Student: The target is a FecR protein domain-containing protein, with this sequence: MRKQAVHYALVFACGCAVAIGARAADAIGVVKTVKGAVHIERAAQSVDALIGSEVYGSDRIVTGPASSVGITLRDNTLLSEGSSSVLELNHFAFNTTTHDGALDATIRRGSLAVVDGKLAKAHPEAVRFSTPTTTLGVRGTEFIIEVGDGENTR

The starting design is a 72-residue minibinder: QSSYREDKTIFKEDPNGNSVELEIKDGTMNLLIRLKNGLIVEIRIKYKDEPFPDSDEELDEYVDELLEQMNQ

How do they meet?

Tutor: The binder's fourth strand, residues 40 to 46, pairs backbone to backbone with the target strand running from Thr141 to Gly148. The binder's third strand and helix reach target Thr133 and Thr135, and several binder side chains gather around target Arg139. All structures here, and all verdicts on binding, are computed rather than measured.

Student: The first step combines Glu50His, at a loop position without steady target contact, and Gln69Leu, where the helix hydrogen-bonds to the backbone of target Thr135. Is binding better or worse than at the start?

Tutor: Far worse, by prediction, so the start remains the current lead. The variant cannot be placed reliably on the target. Leucine cannot make glutamine's hydrogen bond, which may contribute.

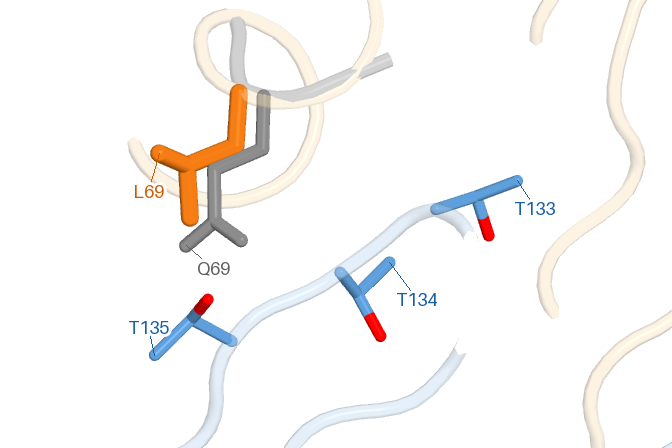
Gln69Leu beside target Thr133 to Thr135, with the old side chain gray, the new one orange and target residues blue. The close-ups each come from a single predicted structure, whose polar contacts are dashed; the text goes by what most predictions agree on, which may be fewer bonds.

Student: What is the net effect of Glu42Arg with Lys48Gly? Binder Glu42 lies near target Glu146, while loop residue Lys48 touches target Thr141 and forms a salt bridge with target Glu142.

Tutor: A predicted gain, making this the current lead. Arg42 keeps the backbone pairing, Gly48 gives up the bridge, and binder Gln69 gains contact with target Thr134. Relieving repulsion between two glutamates is a plausible reason, though the mutations are not separated.

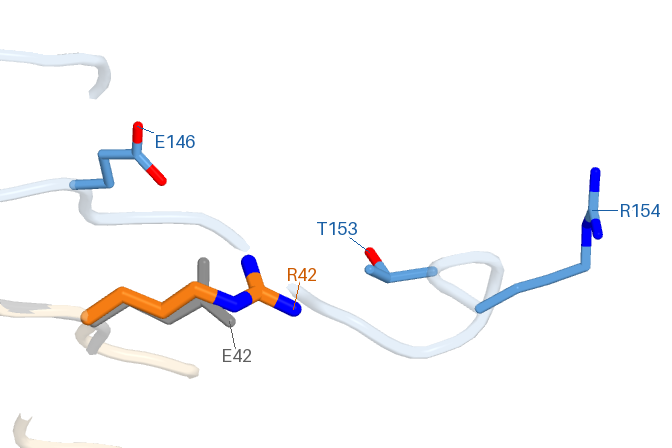
Glu42Arg with target Glu146, Thr153 and Arg154.

Student: Good or bad for binding: Gln69Leu with Met70Thr? In the helix, Gln69 contacts target Thr134 and Thr135, and Met70 grazes target Thr133.

Tutor: Very bad, in the prediction. Both new side chains only brush those threonines, and the hydrogen bond to target Thr135 disappears. Gln69Leu looks suspect again, but is not isolated.

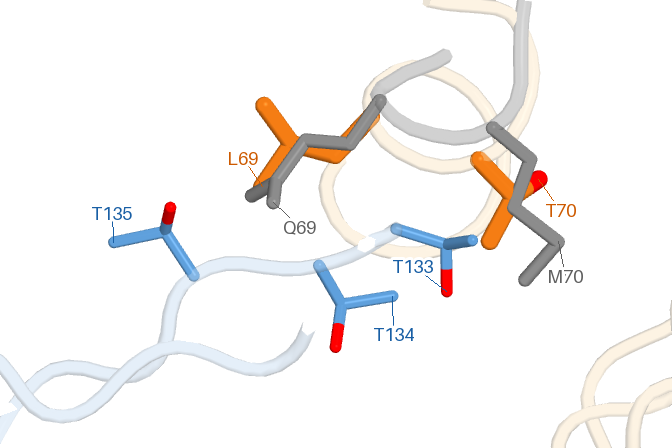
Gln69Leu and Met70Thr beside target Thr133 to Thr135.

Student: Arg42Glu restores the original residue opposite target Glu146, and Glu50Lys replaces a side chain now resting on target Thr141. Better or worse than the current lead?

Tutor: Predicted binding is worse. Lys50 has no lasting contact, and Glu42 again puts like charges together, consistent with the repulsion idea.

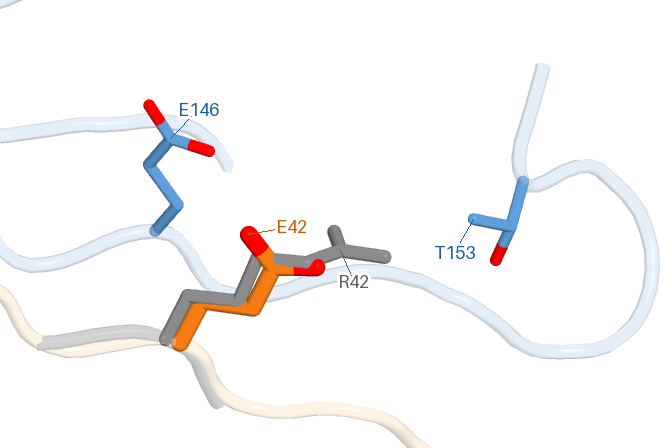
Arg42Glu with target Glu146 and Thr153.

Student: What comes of Ile40Leu with Arg42Phe? Binder Ile40 pairs with target Gly148 and touches target Gly150, while Arg42 pairs with target Glu146.

Tutor: A net loss in computed binding. Both pairings survive, Leu40 adds contact with target Asp149, and Phe42 lies against target Glu146, while binder Gln69 leaves target Thr134. An aromatic ring may be a poor neighbor for this acidic patch.

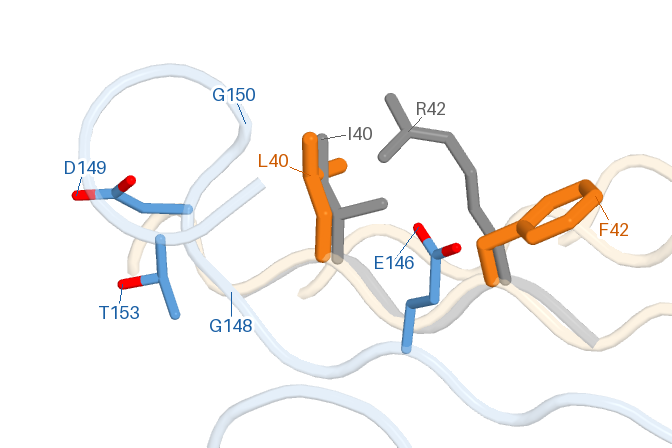
Ile40Leu and Arg42Phe near target Glu146 and Gly148 to Gly150.

Student: In the binder's loop, Tyr47 rests on target Arg139 and Gly140, and Glu50 on target Thr141. Is Tyr47Glu with Glu50Thr good or bad?

Tutor: Bad, as modelled. Both replacements make only glancing contact, and binder Lys46 loses a hydrogen bond to target Thr141. The smaller side chains probably support this end of the interface less well.

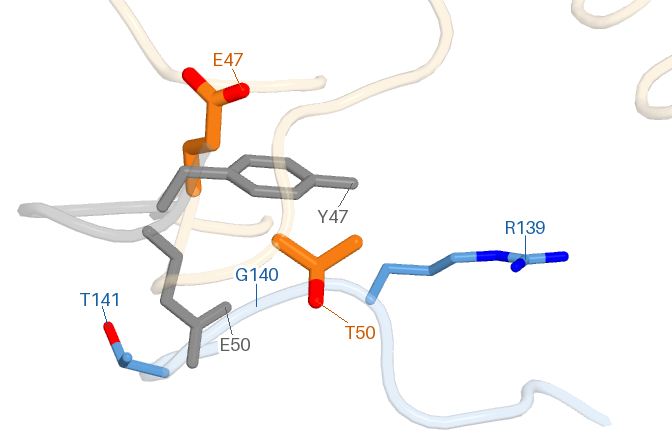
Tyr47Glu and Glu50Thr beside target Arg139 to Thr141.

Student: On the pairing strand, Val41 touches target Thr131 and Val147, and Arg44 pairs with target Ile144. Do Val41Tyr and Arg44Gly leave binding better or worse?

Tutor: Far worse, the prediction says. Those contacts persist, though binder Ile40 slips off target Gly150, so contacts explain little. Glycine may loosen the strand, or tyrosine may crowd it.

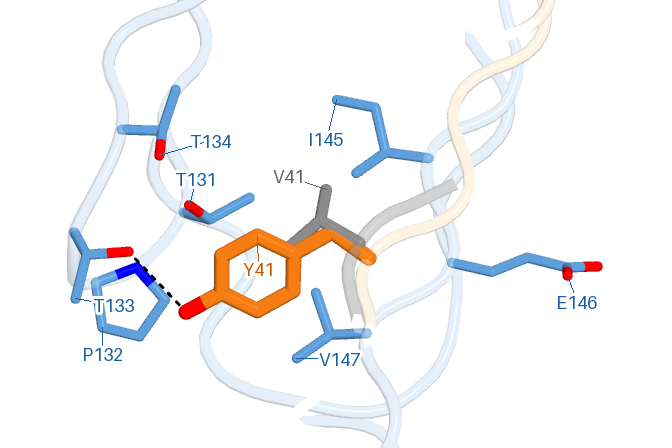
Val41Tyr among target Thr131, Ile145 and Val147.

Student: What is the net effect of Ile43Val with Ile45Arg? On the same strand, Ile43 sits against target Leu136 and Ile145, and Ile45 against target Arg139 and Phe143.

Tutor: A predicted loss. Both keep their neighbors, and Arg45 also reaches target Val138 and hydrogen-bonds to the backbone of target Arg139. However, binder Tyr62 leaves that arginine, and binder Lys46 loses a hydrogen bond. A positive charge may fit poorly between a phenylalanine and another arginine.

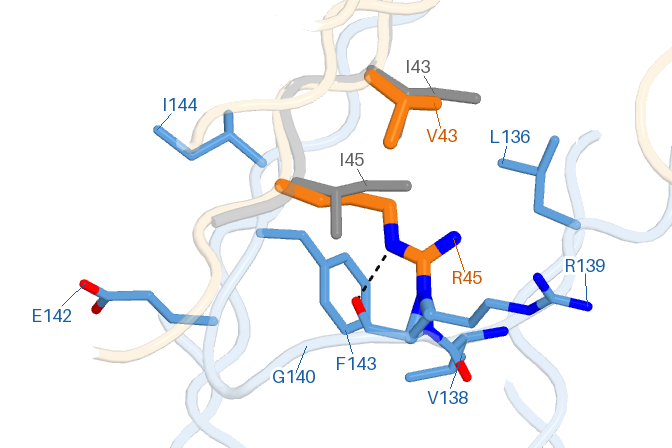
Ile45Arg and Ile43Val near target Leu136, Arg139 and Phe143.

Student: Loop residue Asp54 forms a salt bridge with target Arg139, and helix residue Leu66 skims target Leu136. Good or bad: Asp54Ala with Leu66Glu?

Tutor: Very bad for expected binding. Glu66 hydrogen-bonds to target Thr134, but the bridge goes, and binder Lys46, Tyr47 and Tyr62 lose contacts. Replacing leucine with a charge might disturb how the helix sits.

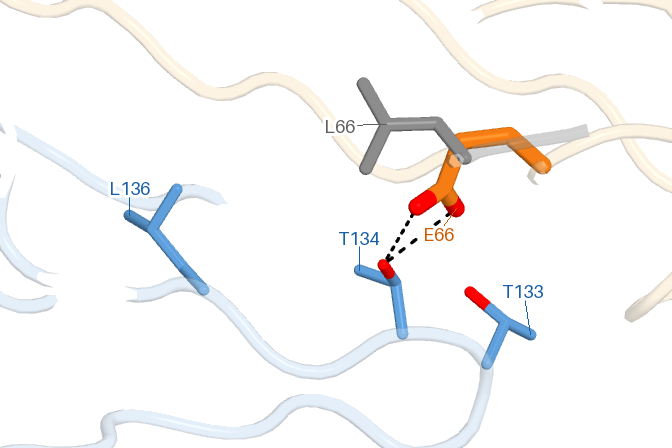
Leu66Glu with target Thr133, Thr134 and Leu136.

Student: Does Tyr47Arg with Leu66Gly do better or worse? It replaces the ring against target Arg139 and Gly140, and that same leucine near target Leu136.

Tutor: Far worse by computation, with no trustworthy arrangement from which to read contacts. Arg47 could repel target Arg139, and glycine could destabilize the helix.

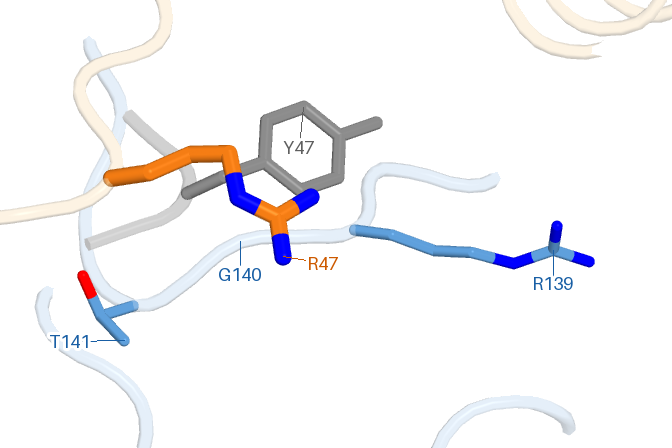
Tyr47Arg beside target Arg139 to Thr141.

Student: Binder Lys46 pairs with target Thr141 and Glu142 and forms a salt bridge with the latter, while Glu50 touches that threonine. What is the net result of Lys46Ala with Glu50Lys?

Tutor: Essentially no predicted change, so the current lead stays. Ala46 keeps the backbone bonds without the bridge. Lys50 now bridges to target Asp116 and hydrogen-bonds to target Gly140. Either the old bridge is dispensable or these contacts compensate.

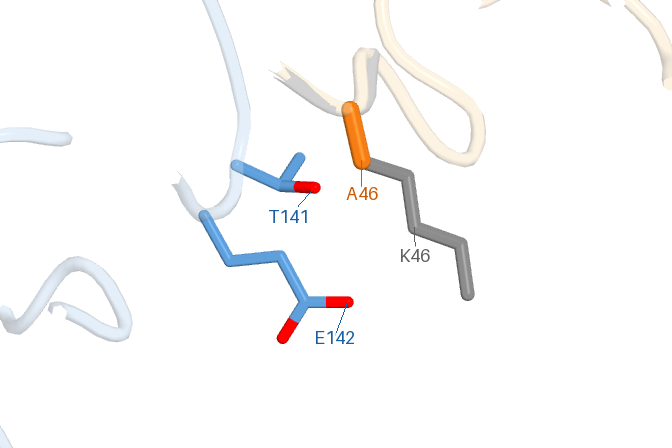
Lys46Ala with target Thr141 and Glu142.

Student: Good or bad: Leu35Asp with Ile40Val? Leu35, on the third strand, touches target Thr133, and Ile40 meets target Gly148 and Gly150.

Tutor: Very good, by prediction, and this becomes the current lead. The old contacts remain, and Val40 adds target Asp149. Binder Leu39 and Leu66 now meet target Pro132 and Thr134, respectively. The binder may settle more closely, but the contacts do not reveal which mutation is responsible.

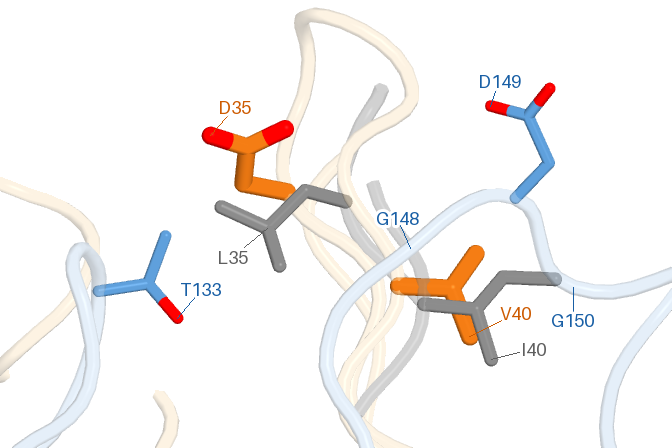
Ile40Val and Leu35Asp with target Thr133 and Gly148 to Gly150.

Student: In this lead, Arg42 also hydrogen-bonds to target Thr153 and touches target Arg154, and Asp54 still bridges to target Arg139. Is Arg42Leu with Asp54Asn better or worse?

Tutor: Worse, as modelled. Leu42 keeps only its backbone pairing and Asn54 loses the bridge, although binder Gly38 gains a backbone bond with target Gly150. Losing arginine's long polar reach may be the cost.

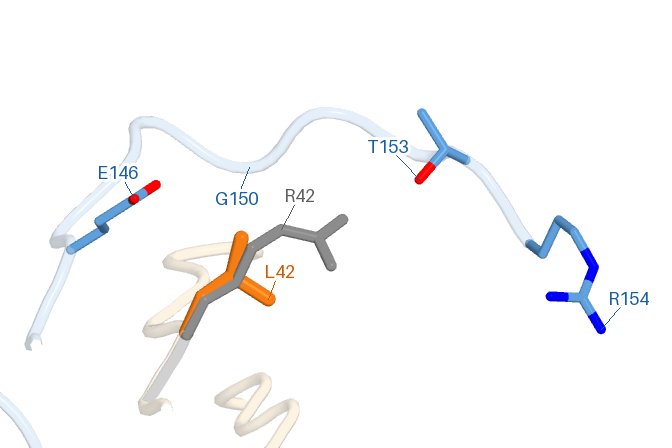
Arg42Leu near target Glu146, Thr153 and Arg154.

Student: Binder Tyr47 touches target Gly140, and Gln69 hydrogen-bonds to target Thr135. What do Tyr47Leu and Gln69Met do overall?

Tutor: They lower predicted binding. Leu47 scarcely reaches the glycine, and Met69 lies against target Thr134 and Thr135 without the hydrogen bond. Target Arg139 gains binder Phe52 but loses its bridge to binder Asp54. The new nonpolar contacts apparently cannot replace what is lost.

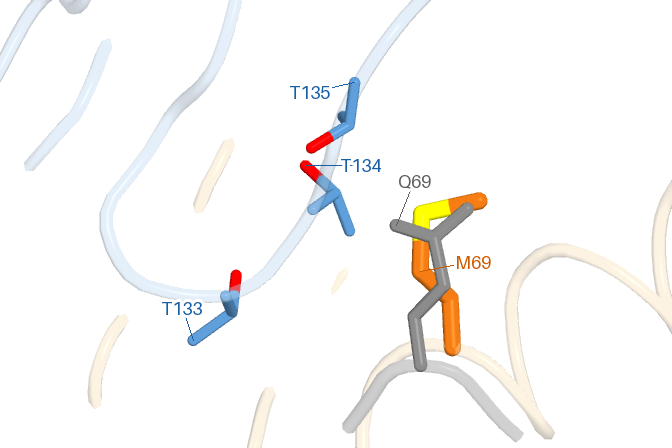
Gln69Met beside target Thr133 to Thr135.

Student: Is Arg42Gly with Ile43Val good or bad? Arg42 contacts target Glu146, Thr153 and Arg154, and Ile43 contacts target Leu136 and Ile145.

Tutor: Very bad in the prediction, which finds no dependable binding position. Glycine removes the side chain and favors a flexible backbone, so it may undermine the strand pairing.

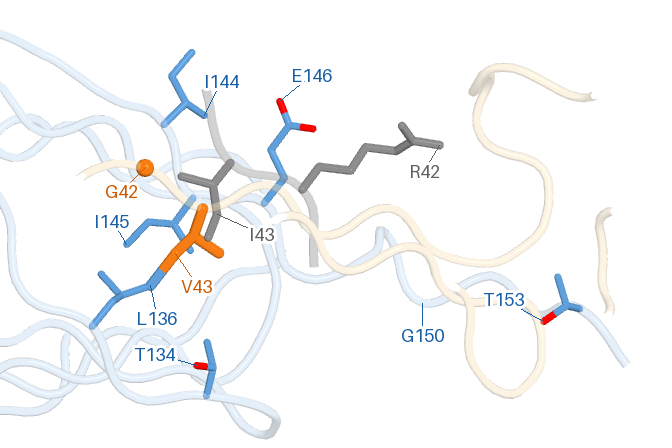
Ile43Val and Arg42Gly near target Leu136, Ile145, Glu146 and Thr153.

Student: Suppose Ile43Val comes with Asp54Arg instead, replacing the salt-bridge partner of target Arg139. Better or worse?

Tutor: Neither; computed binding is about equal, and the current lead stays. Val43 keeps its hydrophobic neighbors, and Arg54 hydrogen-bonds to the backbone of target Gly137. Binder Ile45 shifts from target Arg139 to Val138, while binder Ile33 and Tyr62 lose contacts. This suggests that valine is tolerated and the bridge replaceable, pointing suspicion at their partner mutations in earlier steps.

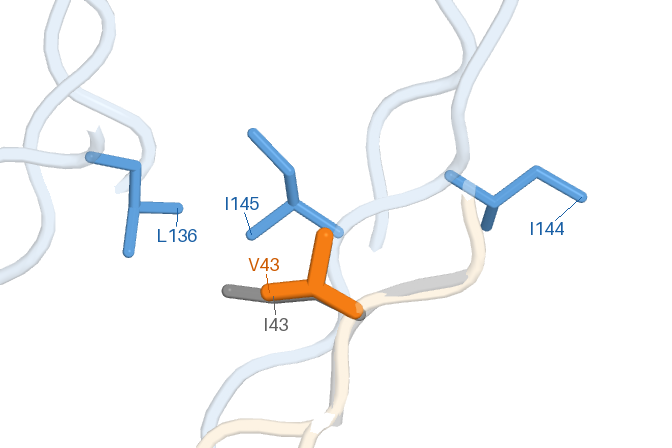
Ile43Val with target Leu136, Ile144 and Ile145.

Student: Binder Ile33, on the third strand, and Leu66 both touch target Thr134. What is the net effect of Ile33Asn with Leu66Gly?

Tutor: A loss in expected binding. Asn33 keeps the contact and Gly66 does not, while binder Arg42 gains a salt bridge with target Glu146. Removing these hydrophobic side chains may weaken the packing between the binder's sheet and helix.

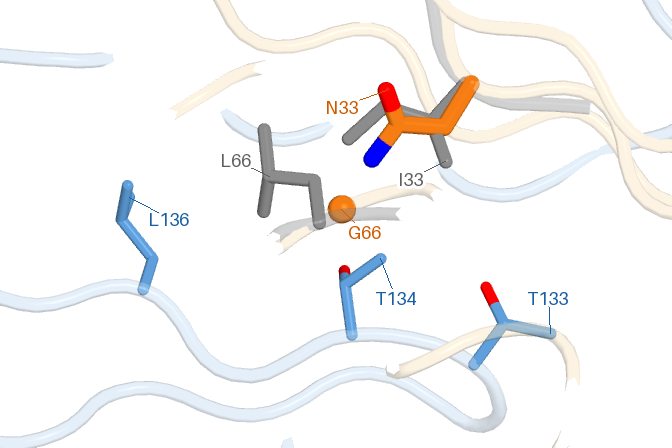
Ile33Asn and Leu66Gly near target Thr133, Thr134 and Leu136.

Student: Good or bad: Lys46Val with Tyr62Leu? Lys46 bridges to target Glu142, and helix residue Tyr62 leans on target Arg139.

Tutor: Neither, by prediction, so these mutations are not kept. Val46 loses the bridge but retains backbone bonds and packing, Leu62 still meets the arginine, and binder Gln69 adds packing against target Thr135. Neither the charge nor the ring seems essential.

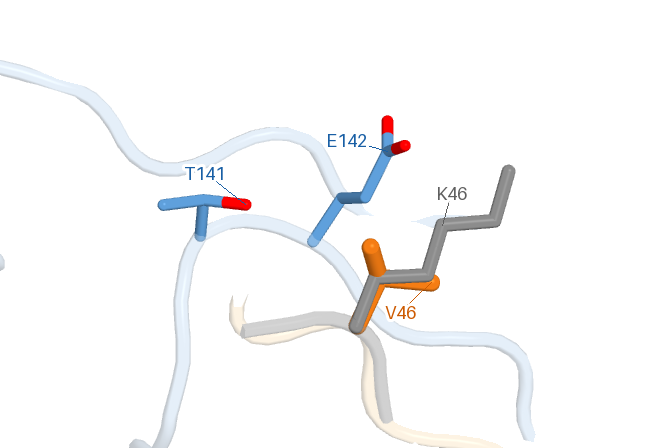
Lys46Val beside target Thr141 and Glu142.

Student: Which design ranks highest overall?

Tutor: The one carrying Leu35Asp, Ile40Val, Glu42Arg and Lys48Gly. It is predicted to bind far better than the start, with a confidently modelled interface. Its sequence is: QSSYREDKTIFKEDPNGNSVELEIKDGTMNLLIRDKNGLVVRIRIKYGDEPFPDSDEELDEYVDELLEQMNQ

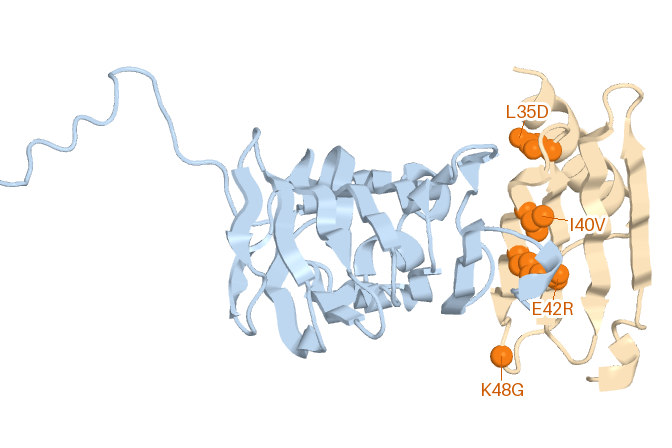
The whole final complex, with the target pale blue, the binder pale orange and side chains that differ from the start as orange spheres.

Student: So what does this target want from a binder?

Tutor: The predictions favor an intact strand at binder positions 40 to 46, paired with target Thr141 to Gly148. Branched hydrophobic residues suit it: valine at 40 and 41, isoleucine or valine at 43, and isoleucine at 45. At 42 they favor arginine, near target Glu146 and Thr153, while 46 appears permissive.

Around that strand, they favor binder Tyr47 against target Gly140, Gln69 bonding to the backbone of target Thr135, and hydrophobic residues at 33 and 66 beside target Thr134. Binder Asp35 is favored together with Val40, and Gly48 together with Arg42. The salt bridges from binder positions 46 and 54 look replaceable.

The predictions disfavor variants with glycine at 42, 44 or 66, an acidic or nonpolar residue at 42, a charge at 45, 47 or 66, or a nonpolar residue at 69. Because the mutations come in pairs, each single-position preference remains an inference.